# Mutating a nanobody against elongation factor 1-beta

The target was elongation factor 1-beta from a Thermoproteota archaeon.

Target sequence: MIGMARVLSLYRILVPPEVDLDAVKGAIPSALSEIGVQILEIEEAPLAFGVTAIRILLSAPEEEGVTDRIGEALSSIEGVSSVELERESRQG

Starting nanobody, numbered sequentially along the chain: QVQLVESGGGLVQAGGSLRLSCAASRRTLILADMAWFRQAPGKEREFVAKIDWMDGSTTYGDSVKGRFTISRDNAEYLVYLQMDSLKPEDTAVYYCAATYDDADGVSPGEYEYWGQGTQVTVSS

Backbone model:
């Protein structure tokens, strides 16, 4: 199907200092495996007080409810303290 | 992690031109606002130019408007600063910066990622 819209989404999750960051990063592909998204990039940056932000760039077909499912899946990863959709761009 | 690397600086005579480049190490930055700042010795960092992540609209500092042009190539993860009609007061270290935060984009504190800078020296 030529012309299906794609949506780029940038999510930010926060990981507290007592949580194993590598375990969280390793869980992201599994958490998202049922949703039909492509993980394009993962980046991390330390914040304050030992908290780390992980930004995840995703590509997905534009479908109803996909943003909610992604947010819920990321929120379900053990150790993740918050999930935020920072930016979203339709590619056409 | 995210890295920004500037290049293209050097020595140029007044009235000349230079083109600075900023290479981004991560694809996440195609969704980032990108900017150039500069800092002359003994002065605070000064806003030079910004390009919006969404629509590519541009903003310039008053001292460079009409002489400098910011642009970006998202396929190559590059940001450029074309500097024409250079003056000695343009002499500074030029920094590339990026942020995902929605802000007016003219203050250095609004930017999350910075390059190490490239020196531009304009001789009379």

All structures and binding outcomes here were predicted computationally, and none was measured.

## Arg26→Ser

In the nanobody's CDR1, Arg26 lay against target Glu41 and formed a salt bridge with it. The serine mutant showed improved predicted binding and became the incumbent, the design to beat.

Ser26 hydrogen-bonded to target Glu43 instead, while binder Tyr113 lost its bond to that glutamate and binder Arg27 lost its backbone bond to Glu41. A short hydroxyl side chain may have suited this acidic patch at less cost than immobilizing a flexible arginine.

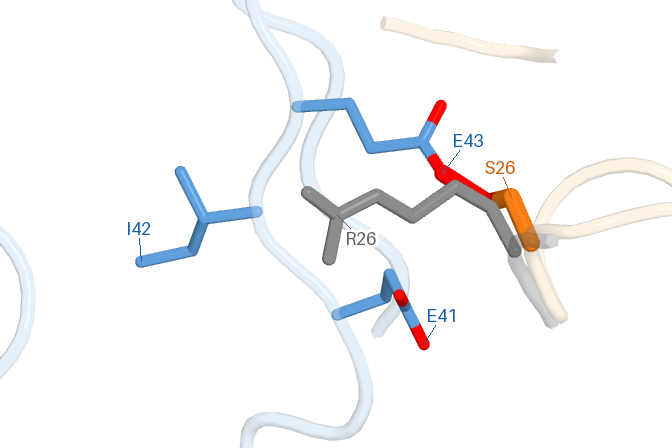
Arg26→Ser, with the old side chain gray, the new one orange, and target Glu41, Ile42 and Glu43 blue. The close-ups each come from a single predicted structure, whose polar contacts are dashed; the text follows the consensus of the predictions, so the two can differ.

## Tyr113→Leu

Tyr113, in CDR3, hydrogen-bonded to target Arg55. The predicted change in binding was negligible, and the incumbent stayed.

Leucine made no lasting contact with the target, and binder Gln1 left target Glu44. Apparently neither interaction contributed much.

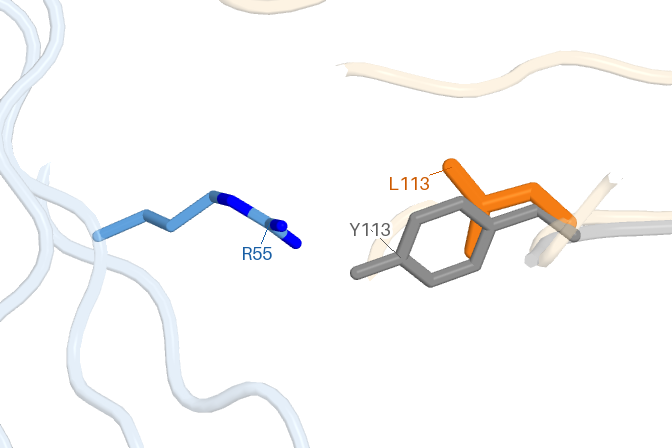
Tyr113→Leu beside target Arg55.

## Trp53→Gln and Tyr100→Arg

Trp53, in CDR2, rested against target Arg87 and Glu88. Tyr100, in CDR3, touched target Leu10, Arg55 and Arg87, and made a backbone hydrogen bond to Arg87. The double mutant was predicted to lose much of its affinity and was discarded.

It could not be placed reliably on the target, so there were no new contacts to interpret, and the loss could not be assigned to either mutation.

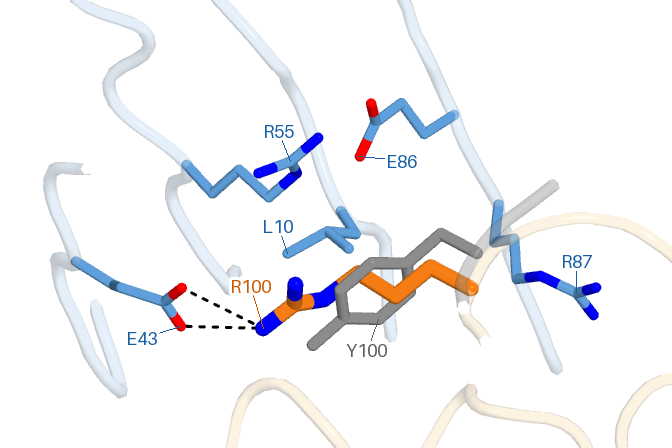
Tyr100→Arg among target Leu10, Glu43, Arg55, Glu86 and Arg87.

## Tyr100→Arg

Here only Tyr100 changed, at its site against target Leu10, Arg55 and Arg87. The mutation weakened modelled binding, though less than the pair had, and was dropped.

Arg100 kept those contacts and gained a salt bridge to target Glu86, but brought its positive charge close to Arg55. Binder Asp33 also lost its salt bridge to Arg87. A neutral ring probably fitted between the target's arginines better than another cation.

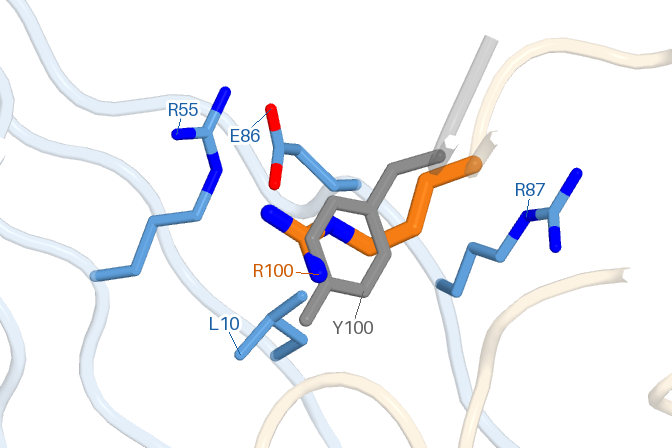
Tyr100→Arg with target Leu10, Arg55, Glu86 and Arg87.

## Ser26→Asn and Leu31→Val

Ser26 hydrogen-bonded to target Glu43. Leu31, also in CDR1, contacted target Leu8, Leu10, Leu57 and Arg87, with a backbone hydrogen bond to the last. Together the mutations left a weaker predicted binder, and neither was kept.

Asn26 leaned on Glu41 and lacked the Glu43 bond. Val31 kept the backbone bond but no longer nestled against Leu8 or Arg87. Either poorer nonpolar coverage or the missing hydrogen bond could have outweighed the backbone bonds gained by binder Val2 and Arg27.

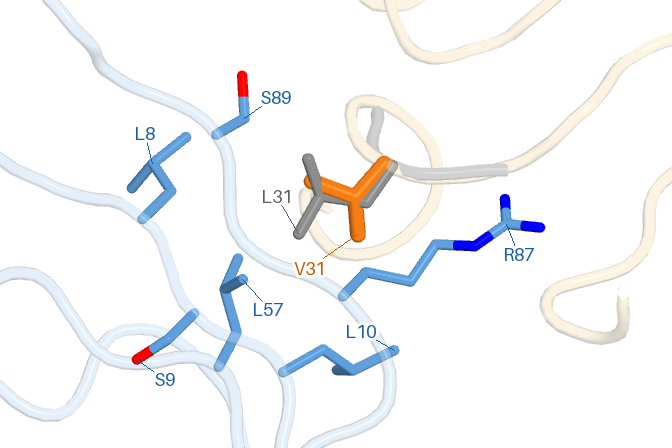
Leu31→Val near target Leu8, Leu10, Leu57 and Arg87.

## Thr28→Ile and Tyr113→Phe

Thr28, in CDR1, touched target Leu10, Glu41 and Glu43 and hydrogen-bonded to Glu43, while Tyr113 bonded to target Arg55. This mutant showed greatly improved predicted binding and became the incumbent.

Ile28 gave up the hydrogen bond but kept its neighbors and also reached Arg55 and Leu57. Phe113 only grazed Arg55. Burying isoleucine against the target's leucines offered a plausible explanation, although neither mutation was tested alone.

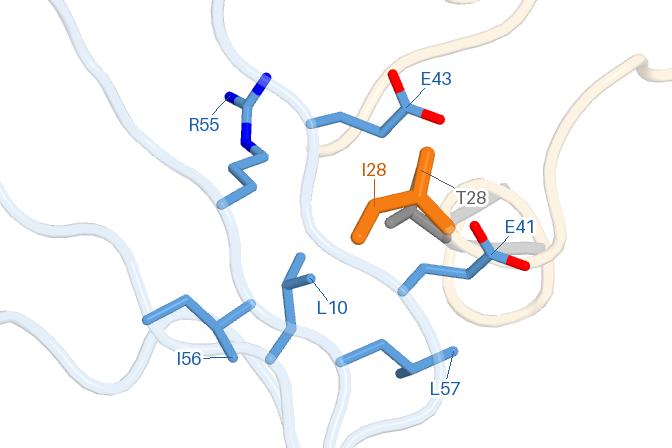
Thr28→Ile among target Leu10, Glu41, Glu43, Arg55 and Leu57.

## Asp101→Thr

Asp101, in CDR3, made only glancing contact with target Arg87. The computed change in binding was minimal, so aspartate stayed.

Threonine was equally peripheral, suggesting that the negative charge did little here despite the nearby arginine.

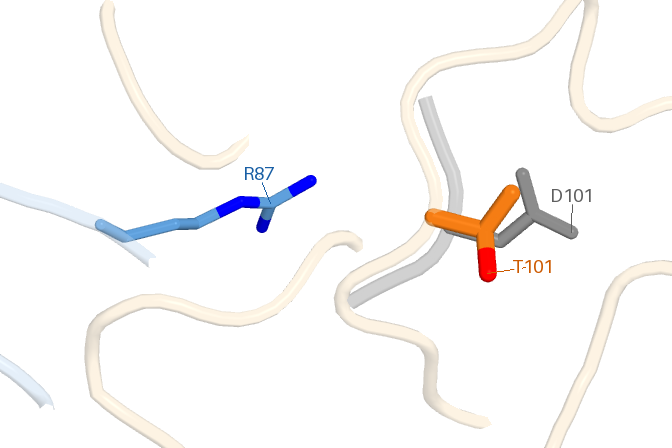
Asp101→Thr beside target Arg87.

## Ile28→Tyr and Asp33→Gln

Ile28 sat among target Leu10, Glu41, Glu43, Arg55 and Leu57, and Asp33, in CDR1, formed a salt bridge with target Arg87. The mutant was predicted to lose affinity sharply and was rejected.

No trustworthy binding arrangement emerged. Tyrosine may have been too bulky for the site, and glutamine could not form the salt bridge, but their effects could not be separated.

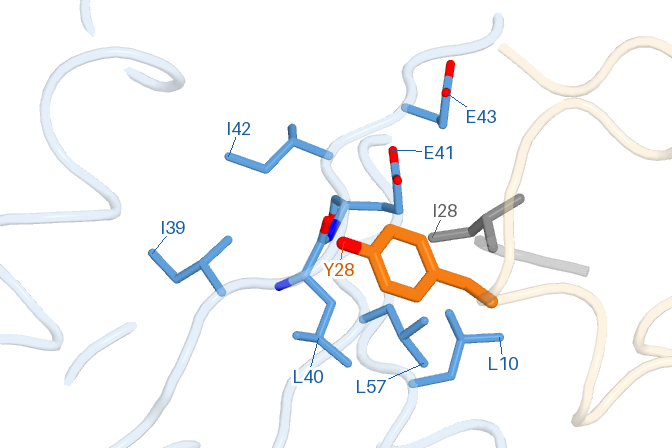
Ile28→Tyr overlaid on the incumbent's pose, near target Leu10, Glu41, Glu43 and Leu57.

## Glu112→Gln

Glu112, in CDR3, formed a salt bridge with target Arg55. Changing it to glutamine weakened predicted binding, and the incumbent stood.

The neutral amide only brushed Arg55. The salt bridge was gone, although one substitution could not establish that as the cause.

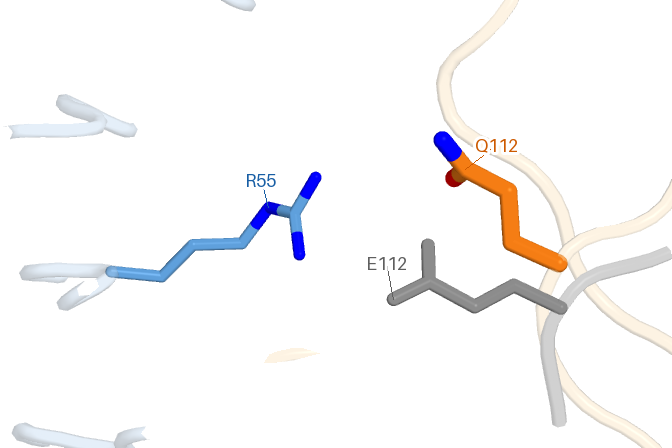
Glu112→Gln beside target Arg55.

## Glu112→Ile

The same salt-bridging glutamate was next changed to isoleucine. This left an about equally good binder in the prediction, and Glu112 was retained.

Ile112 also scarcely met target Arg55, and binder Ile28 slipped off target Leu57. The salt bridge therefore seemed dispensable, and the contacts did not explain why glutamine had fared worse.

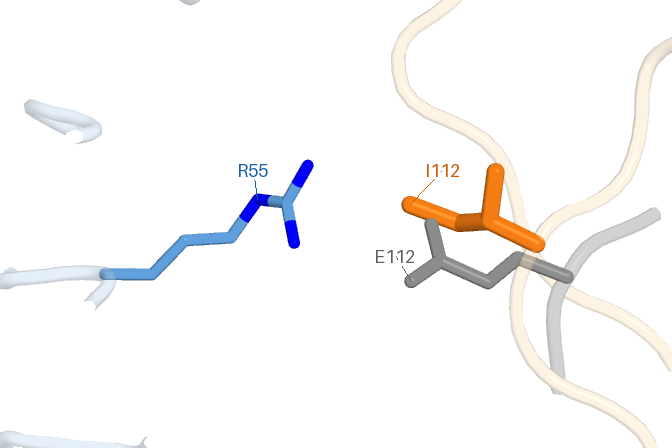
Glu112→Ile beside target Arg55.

## Arg27→Glu

Arg27, in CDR1, lay along target Leu40 and Glu41, hydrogen-bonding to the Leu40 backbone and forming a salt bridge with Glu41. The glutamate mutant showed greatly reduced predicted binding and was discarded.

Glu27 touched Leu40 and Leu57 but lost both polar interactions and placed its negative charge near Glu41. Binder Ile28 also lost contact with Glu41 and Leu57. Turning attraction into repulsion probably unsettled this stretch of the loop.

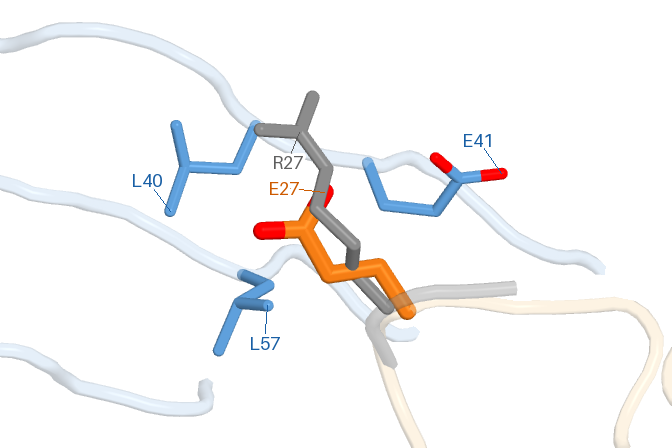
Arg27→Glu with target Leu40, Glu41 and Leu57.

## Asp101→Ser

Asp101, still just skimming target Arg87, was changed to serine. There was no appreciable change in predicted binding, and the incumbent remained.

Ser101 made a backbone hydrogen bond to Arg87, while binder Asp33 lost its salt bridge there and binder Ile28 left target Leu57. These shifts may have offset one another, or each may have mattered little.

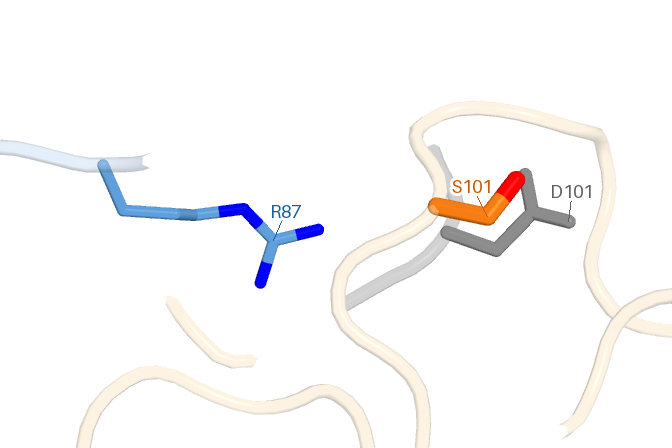
Asp101→Ser beside target Arg87.

## Ile28→Leu

Ile28, which spanned target Leu10, Glu41, Glu43, Arg55 and Leu57, was exchanged for its isomer. The mutant was predicted to lose affinity and was not kept.

Leu28 missed Glu41 and Leu57, and binder Ser26 lost its hydrogen bond to Glu43. Because the two side chains are alike in size and hydrophobicity, shape was the likely difference: isoleucine branches closer to the backbone and seemed to fill this site better.

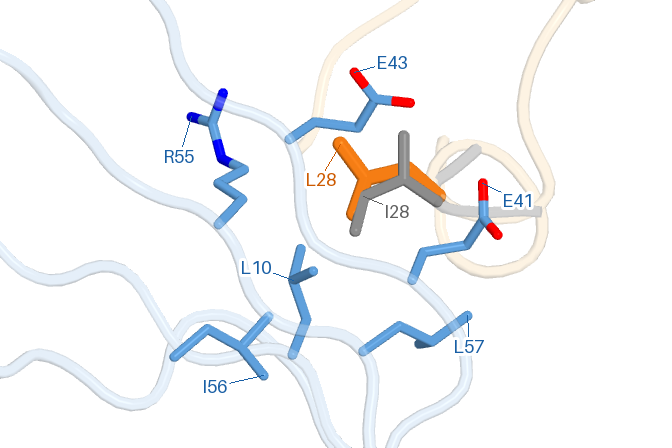
Ile28→Leu among target Leu10, Glu41, Glu43, Arg55 and Leu57.

## Met54→Arg and Asp101→Thr

Met54, in CDR2, had no consistent contact with the target, and Asp101 only grazed target Arg87. The pair left modelled binding essentially as it was, so neither was adopted.

Arg54 stayed clear of the target and Thr101 remained marginal, which probably gave their altered charges little influence.

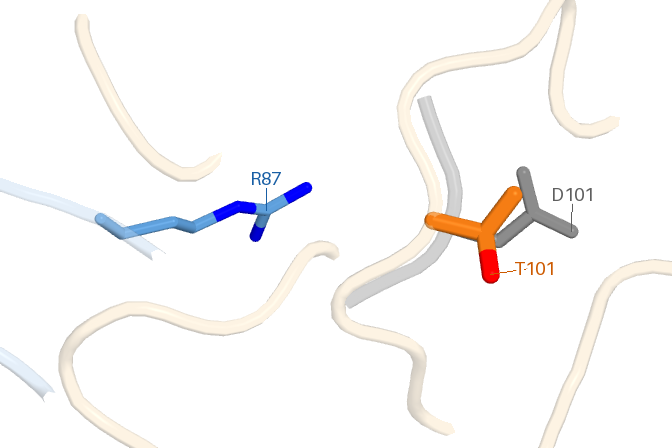
Asp101→Thr, from the double mutant, beside target Arg87.

## Trp53→Ala

Trp53 rested its large ring against target Arg87 and Glu88. Alanine made the nanobody a stronger predicted binder, and this mutant became the incumbent.

Ala53 hardly reached Arg87, and binder Tyr100 no longer pressed against that arginine, though their backbone hydrogen bond persisted. These losses did not explain the gain. Possibly the ring had crowded the target's strand, and removing it let the loops settle.

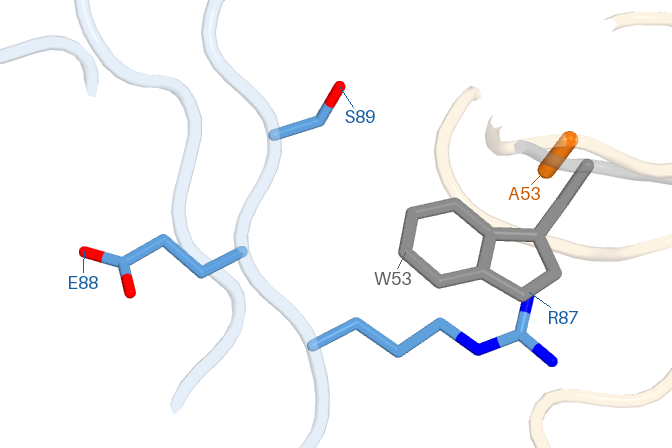
Trp53→Ala near target Arg87, Glu88 and Ser89.

## Met54→Arg

In the new incumbent, Met54 touched target Ser89. The arginine mutant showed roughly unchanged predicted binding, and methionine stayed.

Arg54 lay against target Arg87 instead, bringing like charges together. The new contact may have balanced the repulsion, or water may have screened it.

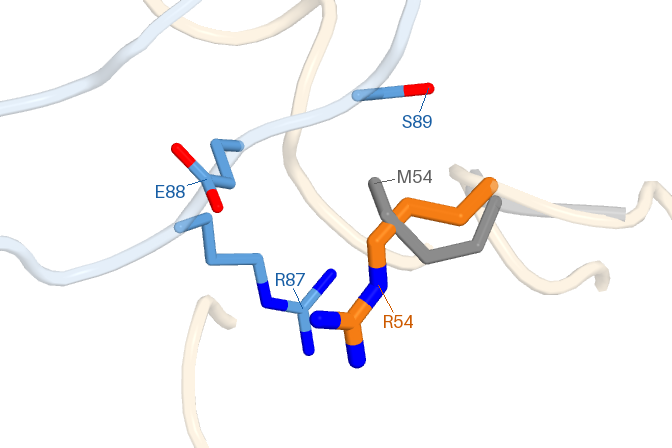
Met54→Arg near target Arg87, Glu88 and Ser89.

## Ser107→Gly

Ser107, in CDR3, made no persistent contact with the target. The computed change in binding was insignificant, and serine was kept.

Glycine made no such contact either, and any added loop flexibility apparently mattered little.

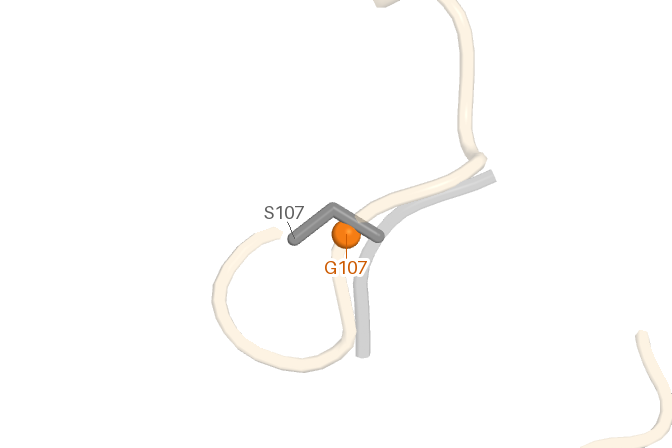
Ser107→Gly, with no target residue near enough to be drawn.

## The final design

The best design carried Arg26→Ser, Thr28→Ile, Trp53→Ala and Tyr113→Phe. Its interface was modelled with confidence, and its predicted binding was far better than that of the starting nanobody.

Final sequence: QVQLVESGGGLVQAGGSLRLSCAASSRILILADMAWFRQAPGKEREFVAKIDAMDGSTTYGDSVKGRFTISRDNAEYLVYLQMDSLKPEDTAVYYCAATYDDADGVSPGEYEFWGQGTQVTVSS

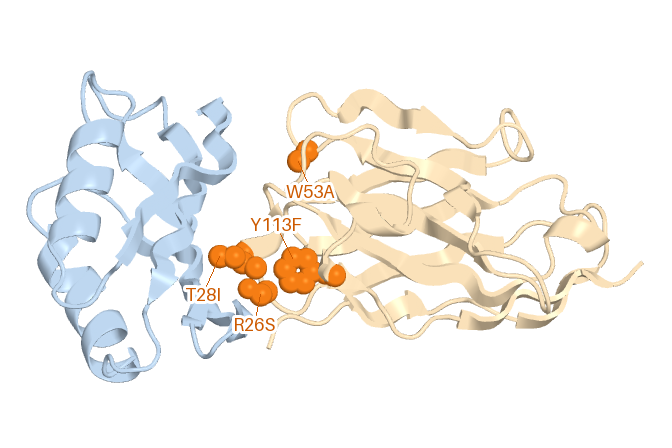
The final complex, with the target pale blue, the nanobody pale orange and the mutated side chains as orange spheres.

## What this target wanted from a binder

The predictions favored nonpolar coverage of the target's strands around Leu8, Leu10 and Leu57, with suitable polar partners for the surrounding charges. CDR1 carried much of this interface. Binder position 28 did best with isoleucine, alongside Ile30 and Leu31, although Ile30 was never varied and Leu31 was changed only in a pair. Facing the target's acidic Glu41 and Glu43, the predictions favored a positive arginine at position 27 and a small serine at 26.

On the basic side, around target Arg55 and Arg87, they preferred the neutral ring of binder Tyr100 to arginine. Binder Leu31, Tyr100 and Asp101 made backbone hydrogen bonds to Arg87, and Asp33 and Asp102 formed salt bridges with it, though none of these bonds was tested in isolation. Position 53 did better with alanine than with tryptophan. Positions 54, 101, 107 and 113 tolerated the substitutions tried.

The predictions argued against a negative charge at 27, a positive charge at 100, leucine at 28 and glutamine at 112, even though isoleucine was tolerated at 112. They also disfavored Tyr28 with Gln33, Asn26 with Val31, and Gln53 with Arg100.